# Reshaping a nanobody against a bacterial NUDIX hydrolase

The target is a bacterial NUDIX hydrolase, from a family of enzymes that cleave nucleoside diphosphate derivatives.

Target sequence: MAPSDPLAEEVLETRYLYQGRILDLRVAKVALPNGRTAQREIVEHGEVAAIVPIDENGRVLLVRQFRIALGRETLEIPAGGLDPGEKPEEAAQRELQEETGYKAAQLHRLGGFYVSPGYCTEFIHVFLAQGLYPSGGHPADDEAIHPLWLPLPEALEMANTGRLDDAKTVIGLLWAARSLGTR

The binder is a nanobody, numbered sequentially along its chain rather than by an antibody scheme.

Starting sequence: EVQLVESGGGLVQPGGSLRLSCAASGRSIRFYTMAWFRQAPGQEREFVAGIYRRSGTTLYADSVRGRFTNSRDNSKNTLYLQMNSLRAEDTAVYYCAAIRHGGGRNRFIAEFFDYWGQGTLVTVSS

This is the structural model for those sequences.
């Protein structure tokens, strides 16, 4: 059956170079629409839920953690990968609790995006969380994650000036502000 | 941190049954994906059965499917492996393992698990 997309590439063969705990790396040989072949480097990563937790006083709850890939600390919205059979909203609540110790009475999906579709399959679902209440929880033993409250206008200023430089954090903050009517 | 202690191993005849227990302490097992691995002398550890932290969904190695049942009791903070129709090739040290991160790849590979018990020996012999 012919493909329905004239830009489609057909995978001819694939070879996994690494199959790890959180990602797989493969190289695919593909047939292009014009009949030529090419190689594609592909990172396979599971889906993620990310959460913008905002309290009744207009503060957002972020987490500080060390990111070895960058060699430094970052300030980010809470996020984590979906487990098998887990719906995105279930994962959002679980990750919020585990990373910050809070649960939310209301979760609203703001949207989702691919992190870098030119080579990576990671998709992030973004949620606004409101009605926050303490519920116990803790990061995984191999993570040091420190919650931090900021006024939402301050966090937005940092996003707009590049002082926050994590994509899901910038997108989440901007989407949350739009949803709440804050600009 | 979670600590794991296996029990229930022993000597059993072919066709017999055993029930292994993995008692956890320090943390609630409901937050961990857990698995049983086994290692026979001179062999690498192999996956036996796993259970995901949120769903409780279980997976089994092909060699034990239909004979072993993996379950957990969160109120007792304990993981169980019911082993029926045992065979000589089931002889091994059985290990309980846990990991907090489900991860996007969700594989039951021994190298990915952070917490391990000391093991319990199961011998199947006439």
């Amino acid at each position: 059956m012919a493909p329905s997309d004239p830009l489609a590439e057909e995978v001819l063969e694939t070879r996994y170079l690494y199959q790890g705990r959180i990602l797989d790396l493969r190289v695919a040989k593909v047939a292009l629409p014009n009949g030529r072949t090419a190689q594609r480097e592909i990172v396979e990563h599971g889906e993620v839920a990310a959460i913008v937790p905002i309290d009744e006083n207009g503060r957002v709850l972020l987490v500080r953690q060390f990111r070895i890939a960058l060699g430094r600390e970052t300030l980010e919205i809470p996020a984590g990968g979906l487990d098998p059979g887990e719906k995105p909203e279930e994962a959002a609540q679980r990750e919020l609790q585990e990373e910050t110790g809070y649960k939310a009475a209301q979760l609203h999906r703001l949207g989702g995006f691919y992190v870098s579709p030119g080579y990576c399959t990671e998709f992030i679902h973004v949620f606004l969380a409101q009605g926050l209440y303490p519920s116990g929880g803790h990061p995984a033993d191999d993570e040091a994650i420190h919650p931090l409250w900021l006024p939402l206008p301050e966090a937005l200023e940092m996003a707009n000036t590049g002082r926050l430089d994590d994509a899901k954090t910038v997108i989440g903050l901007l989407w949350a502000a739009r949803s709440l009517g804050t600009r | 941190e979670v600590q794991l202690v296996e029990s229930g191993g022993g000597l059993v005849q072919p066709g017999g049954s055993l029930r292994l227990s993995c008692a956890a302490s320090g943390r609630s097992i409901r937050f961990y994906t857990m698995a049983w691995f086994r290692q026979a002398p001179g062999q690498e550890r192999e996956f036996v059965a796993g259970i995901y932290r949120r769903s409780g969904t279980t997976l089994y190695a092909d060699s034990v499917r239909g004979r072993f049942t993996n379950s957990r009791d969160n109120s007792k903070n304990t993981l169980y492996l019911q082993m029926n129709s045992l065979r000589a090739e089931d002889t091994a040290v059985y290990y309980c393992a846990a990991i907090r991160h489900g991860g996007g790849r969700n594989r039951f590979i021994a190298e990915f698990f952070d917490y391990w018990g000391q093991g319990t020996l199961v011998t199947v012999s006439s």

The site is rich in acidic residues. It spans the target's Q19–D24 segment with nearby E44, the D83–E86 loop and the helix carrying E90–E98, and the H138–E143 loop.

All structures here are computed, so every effect on binding is a prediction, not a measurement. Each mutant is built from and compared with the reference, the best design so far. Substitutions are always in the binder.

## 1. R27T/R53K/G103F/R107P

With R27T/R53K/G103F/R107P, the modelled interaction gets weaker. In the reference, R27 in CDR1 forms a salt bridge with target D141, R53 in CDR2 with D83 and E98, and R107 in CDR3 with D24. Threonine and proline remove charge, lysine offers fewer hydrogen-bond donors, and phenylalanine adds bulk where G103 grazes target L82. The mutant has no reliable pose, and no single substitution can be blamed.

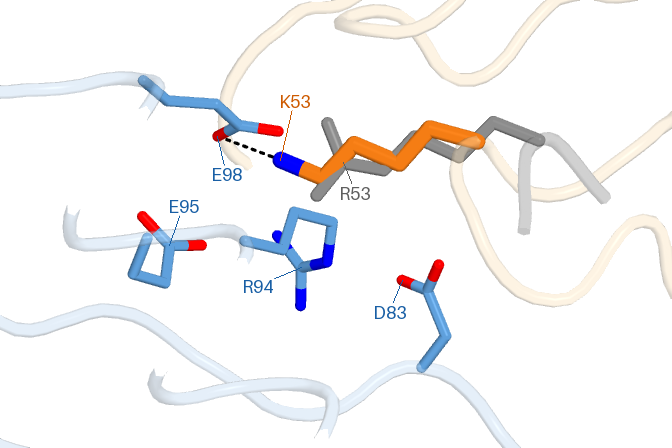
R53K near target D83, R94, E95 and E98, with the old side chain gray, the new one orange and target residues blue. Only one of the repeated predictions is pictured each time, with dashes for its possible hydrogen bonds; some don't hold up in repeat predictions, and the text doesn't count them.

## 2. R27Y/R53Q/R100S/G102T

R27Y/R53Q/R100S/G102T weakens the modelled interaction. The charges behind the R27 and R53 salt bridges disappear, and serine shortens R100, a CDR3 residue that hydrogen-bonds to the backbone of target H138. G102 has no stable contact to lose. Stripping positive charge from a binder facing an acidic site is a plausible cause, but the mutant's placement is too uncertain to confirm it.

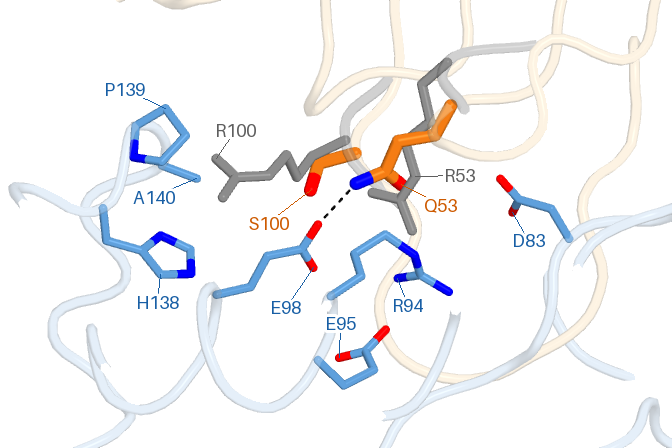
R53Q and R100S with target D83, R94, E95, E98 and H138–A140.

## 3. F112Y

F112Y leaves the modelled interaction weaker. F112, in CDR3, lies against target G20 and R21, and tyrosine adds only a hydroxyl to its ring. That group may lack room or a polar partner, although no dependable pose emerges to show either. The starting design remains the reference.

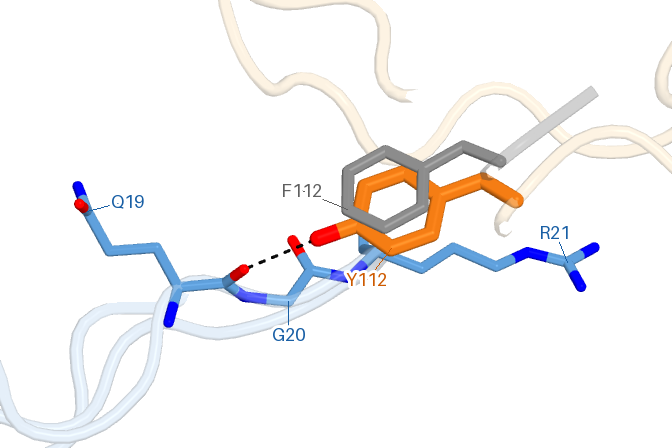
F112Y beside target Q19, G20 and R21.

## 4. R54Y/H101R/G103S/N106R

The modelled interaction gets stronger with R54Y/H101R/G103S/N106R. In CDR2, R54 lay against target E86 and paired with E90. Y54 instead rests on D83, R94 and E98, hydrogen-bonding to E98 and, through its backbone, to D83.

In CDR3, H101 only brushed target R21, whereas R101 forms a salt bridge with E143. S103 adds a hydrogen bond to the R21 backbone, and R106 touches P84 as the asparagine did. Binder R53 loses its bridge to D83, but the net result is favorable. The credit is shared, and the whole set enters the reference.

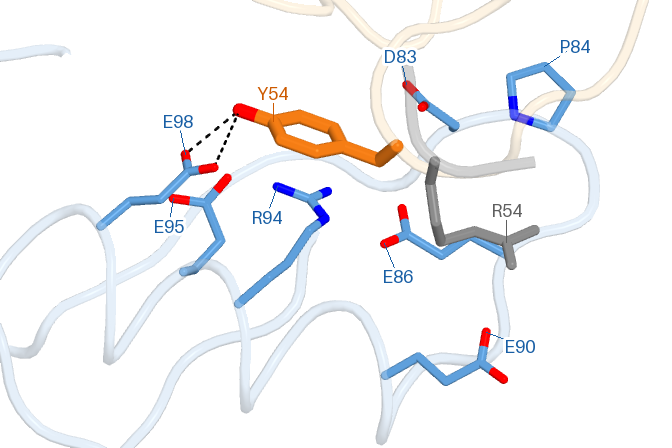
R54Y among target D83, P84, E86, E90, R94, E95 and E98.

## 5. R30S/S55D/T57S/F112E

R30S/S55D/T57S/F112E makes the modelled interaction much weaker. R30, in CDR1, has no lasting contact, but S55 and T57 in CDR2 hydrogen-bond to the backbone of target P84. Aspartate at 55 would put negative charge near E86, while glutamate at 112 removes the ring covering G20 and R21. Repulsion and lost packing may both contribute, though the mutant cannot be placed reliably.

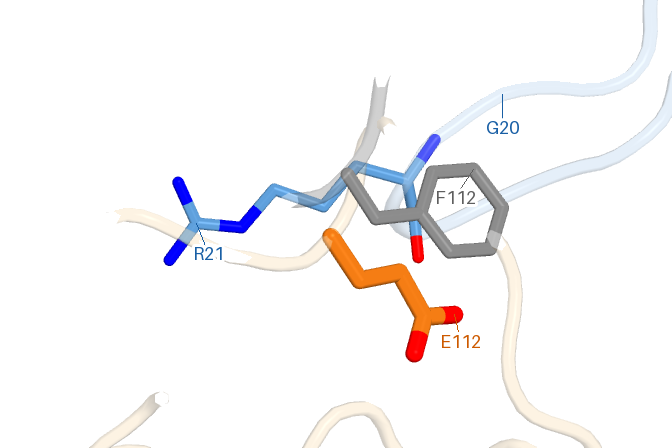
F112E next to target G20 and R21.

## 6. R30Y

Under R30Y alone, the modelled interaction weakens sharply. The contacts do not explain this, since R30 has no steady partner and the mutant yields no trustworthy pose. The arginine might support the shape of CDR1 or attract the acidic surface from a distance.

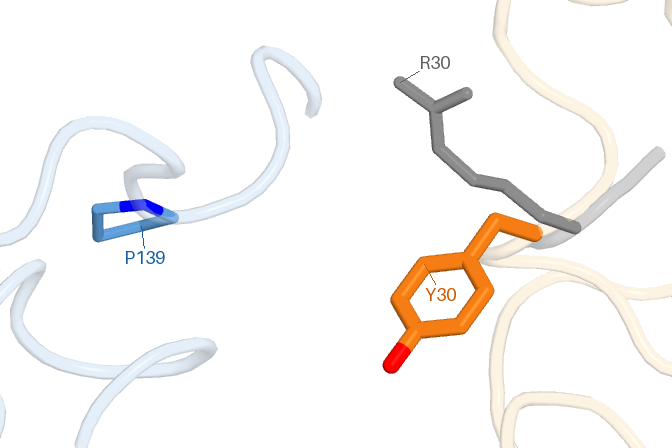
R30Y and target P139.

## 7. Y54R

Y54R restores the starting residue, and the modelled interaction becomes far weaker. The reversion removes the ring packed against target R94 and E98, along with its hydrogen bond to E98, and no convincing pose remains. This isolates Y54 as important in the current background. A neutral ring probably suits a patch of mixed charge better than an arginine, which R94 could repel.

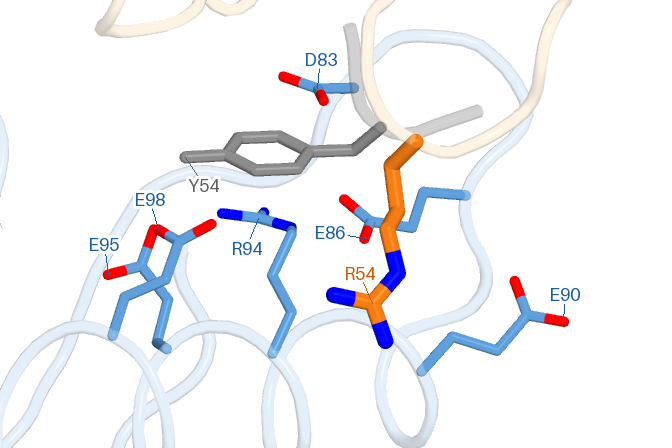
Y54R with target D83, E86, E90, R94, E95 and E98.

## 8. S55K

S55K strengthens the modelled interaction. Serine hydrogen-bonded to target D83 and P84. The longer lysine lies along G85, hydrogen-bonds to its backbone and forms a salt bridge with E90, the partner R54 had at the start. Binder R53 also regains D83 and picks up E95, although Y54 loses its backbone bond to D83.

Reaching E90 while keeping the tyrosine at 54 likely accounts for the gain. K55 joins the reference.

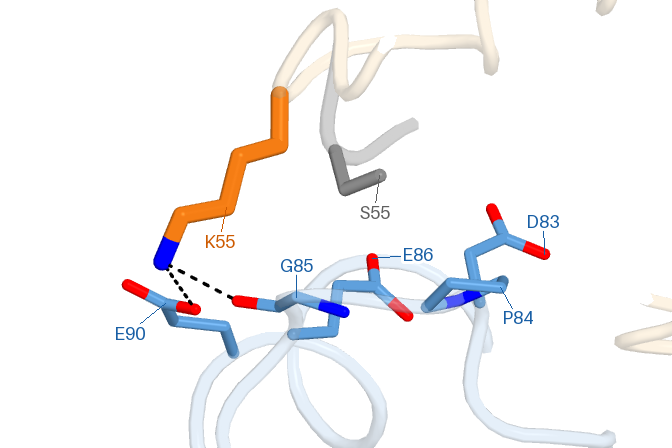
S55K alongside target D83–E86 and E90.

## 9. R105P

With R105P in CDR3, the modelled interaction grows stronger. R105 lay on target R21 and I22, hydrogen-bonded to the G20 backbone and paired with D24, while proline only skims R21. Binder R100 gains a backbone-to-backbone hydrogen bond with target D141, but the R27 bridge to D141 and the R101 bridge to E143 are lost.

These contacts alone do not explain the improvement. Proline restricts the backbone and may hold CDR3 in a favorable shape. P105 is carried forward.

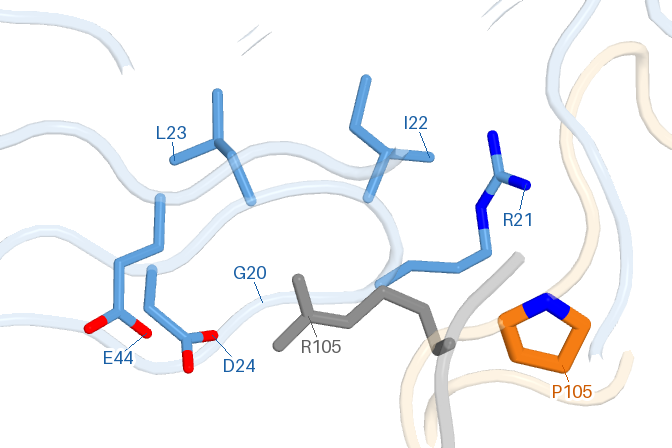
R105P with target G20–D24 and E44.

## 10. F31R

F31R leaves the modelled interaction essentially unchanged. The CDR1 phenylalanine rests on target H138, which the arginine scarcely reaches. Either that packing is worth little or the added charge offsets its loss. The reference keeps F31.

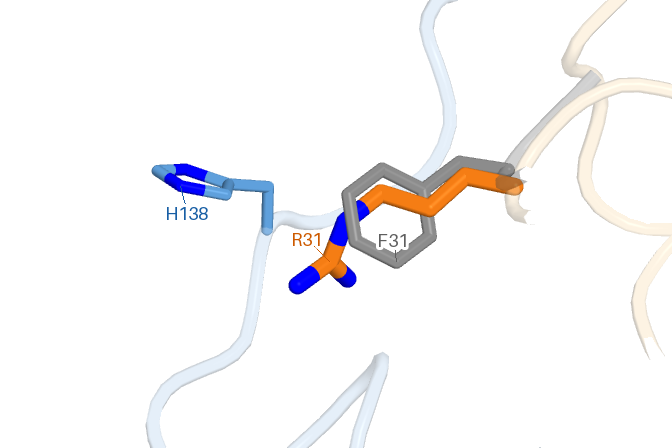
F31R beside target H138.

## 11. R27G

The modelled interaction holds about level with R27G. R27 paired with target D141 in the starting design, but it has no consistent contact in this reference, and neither does glycine. The side chain now appears dispensable, though removing it brings no gain and R27 stays.

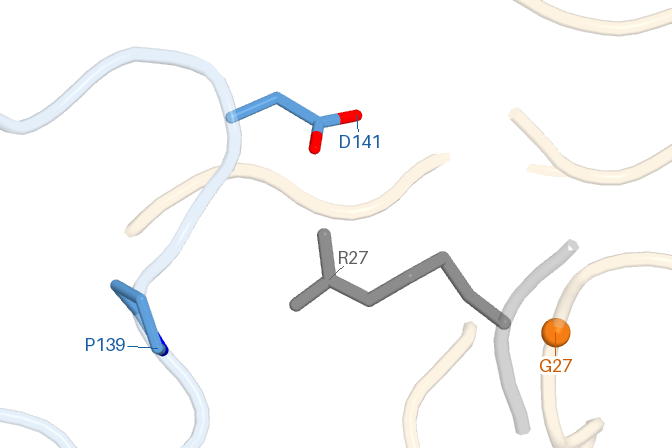
R27G with target P139 and D141.

## 12. R106G

R106G greatly weakens the modelled interaction. In the current reference, R106 fills much the same place that R105 held at the start. It lies across target R21, I22 and L23, forms salt bridges with D24 and E44, and bonds backbone to backbone with R21.

Glycine keeps none of this, and binder R100 also loses its backbone bond to D141. R106 appears to anchor CDR3, with its long aliphatic stem providing packing and its charged tip meeting the acids.

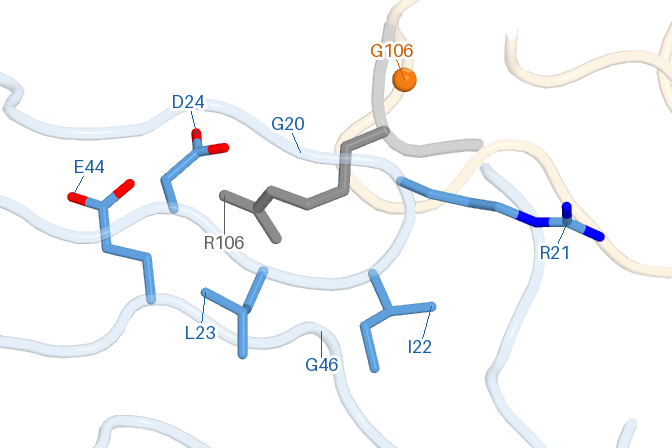
R106G with target G20–D24, E44 and G46.

## 13. Y115G

After Y115G, the modelled interaction is about as strong as before. Y115, at the end of CDR3, rests on and hydrogen-bonds to target D141, and glycine does neither. Other CDR3 residues may compensate, as R101 pairs with target D142, S103 bonds to the G81 backbone and G104 bonds to D83. Y115 is retained.

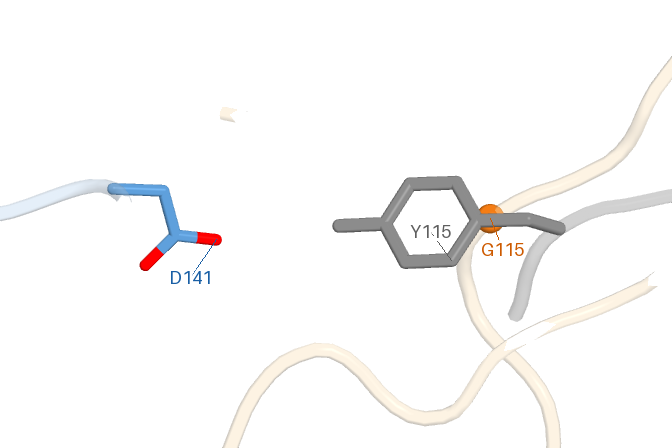
Y115G next to target D141.

## 14. R107K

R107K preserves the charge, yet the modelled interaction gets weaker. R107 lies against target Q19, hydrogen-bonds to the G20 backbone and forms a salt bridge with D24. Lysine makes only a glancing contact with Q19. Its single amino group seems unable to stand in for arginine's broad, flat guanidinium.

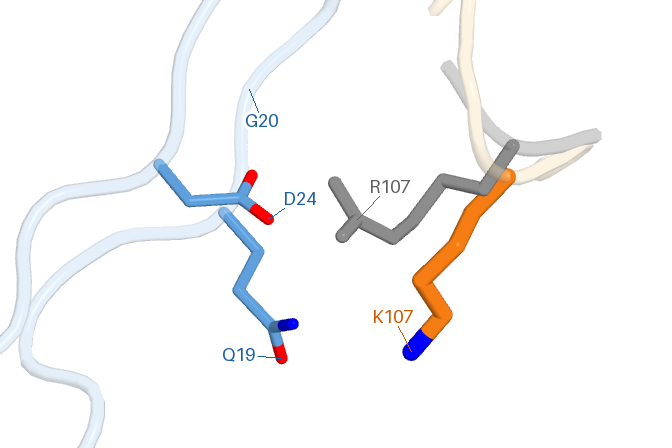
R107K near target Q19, G20 and D24.

## 15. R107H

R107H produces no appreciable change in the modelled interaction. Histidine packs against target Q19 and D24 and replaces the salt bridge with a hydrogen bond to D24, while binder R27 regains D141. Taken with the lysine result, this suggests that engaging Q19 and D24 matters more than charge itself. The reference keeps R107.

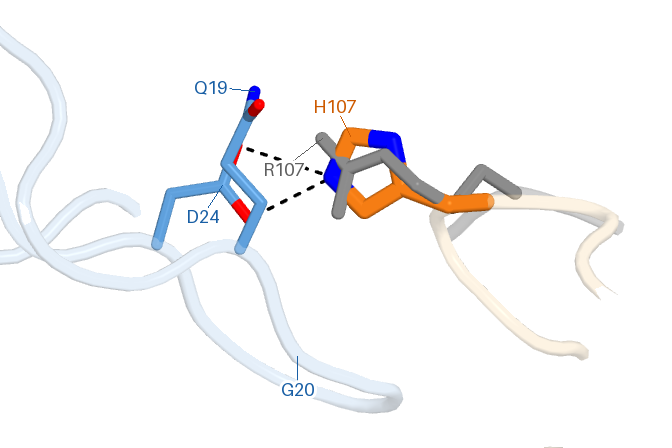
R107H near target Q19, G20 and D24.

## 16. R106E

The modelled interaction is far weaker with R106E. Glutamate loses the arginine's hold on target R21–D24 and E44, and the pose shifts, with binder Y54 moving off R94 toward G85, E86 and E90. Repulsion from D24 and E44 is plausible, but uncharged glycine also fares badly here, so losing the arginine may be explanation enough.

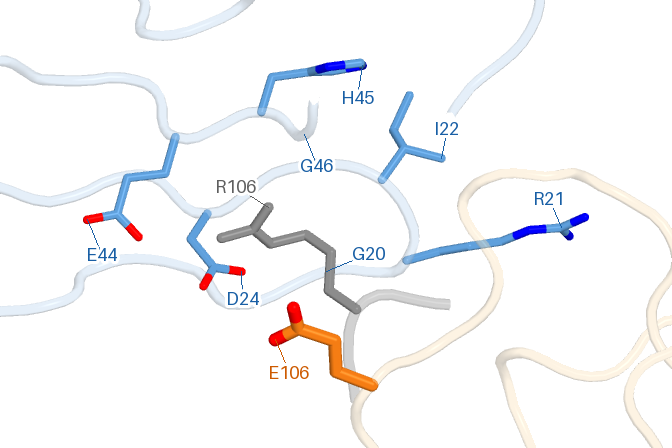
R106E with target G20–I22, D24 and E44–G46.

## 17. F112L

F112L results in a weaker modelled interaction. Leucine still touches target R21 but no longer covers G20. A flat ring can lie close against a glycine backbone in a way that a branched side chain cannot easily match. Since tyrosine also does worse, the spot seems to favor a flat, nonpolar group. F112 stays.

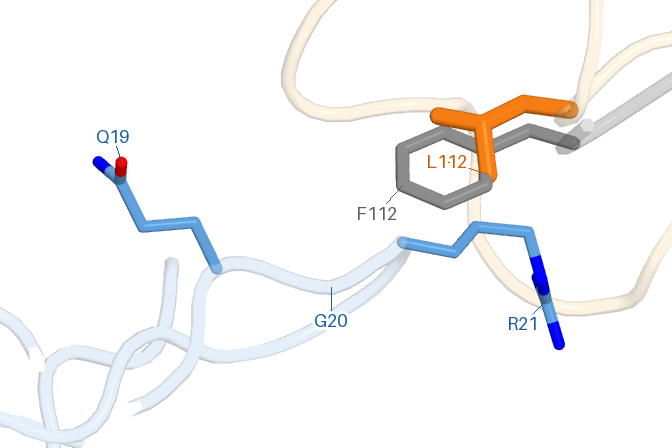
F112L beside target Q19, G20 and R21.

## The resulting design and what the target wants

The best design carries R54Y/S55K/H101R/G103S/R105P/N106R. Its modelled interaction is far stronger than that of the starting design, and its interface is predicted with moderate confidence.

Final sequence: EVQLVESGGGLVQPGGSLRLSCAASGRSIRFYTMAWFRQAPGQEREFVAGIYRYKGTTLYADSVRGRFTNSRDNSKNTLYLQMNSLRAEDTAVYYCAAIRRGSGPRRFIAEFFDYWGQGTLVTVSS

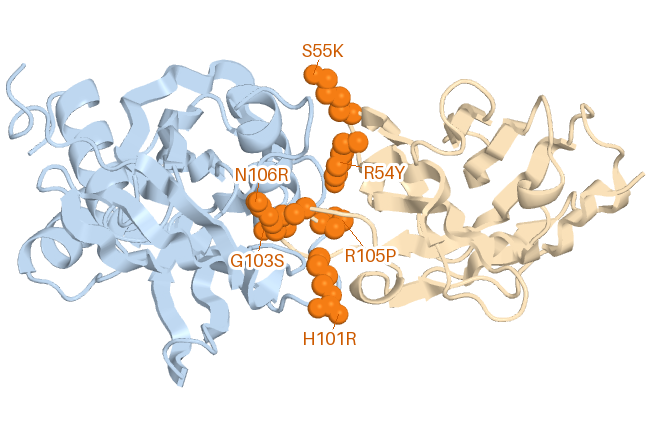
The final complex, with the target pale blue, the binder pale orange and side chains that differ from the start as orange spheres.

In CDR2, the predictions favor tyrosine at 54, against target R94 and E98, and lysine at 55, reaching E90. R53 pairs with D83, E95 and E98, although it is never tested alone.

In CDR3, they favor arginine at 106, spanning target R21–L23 to reach D24 and E44, with proline just before it. Position 107 suits a flat, hydrogen-bonding side chain, arginine or histidine, and position 112 suits phenylalanine over G20 and R21. R100 holds the backbone of the H138–D141 stretch, though its own contribution is not isolated, nor are those of R101 and S103. Positions 27, 31 and 115 tolerate the substitutions tried singly.

The predictions argue against arginine at 54 in this background, glycine or glutamate at 106, lysine at 107, and tyrosine or leucine at 112. Tyrosine at 30 is also disfavored, despite that position's lack of steady contacts. Overall, the models favor positive charge where it reaches a particular acid, combined with well-fitted aromatic rings, over added charge alone.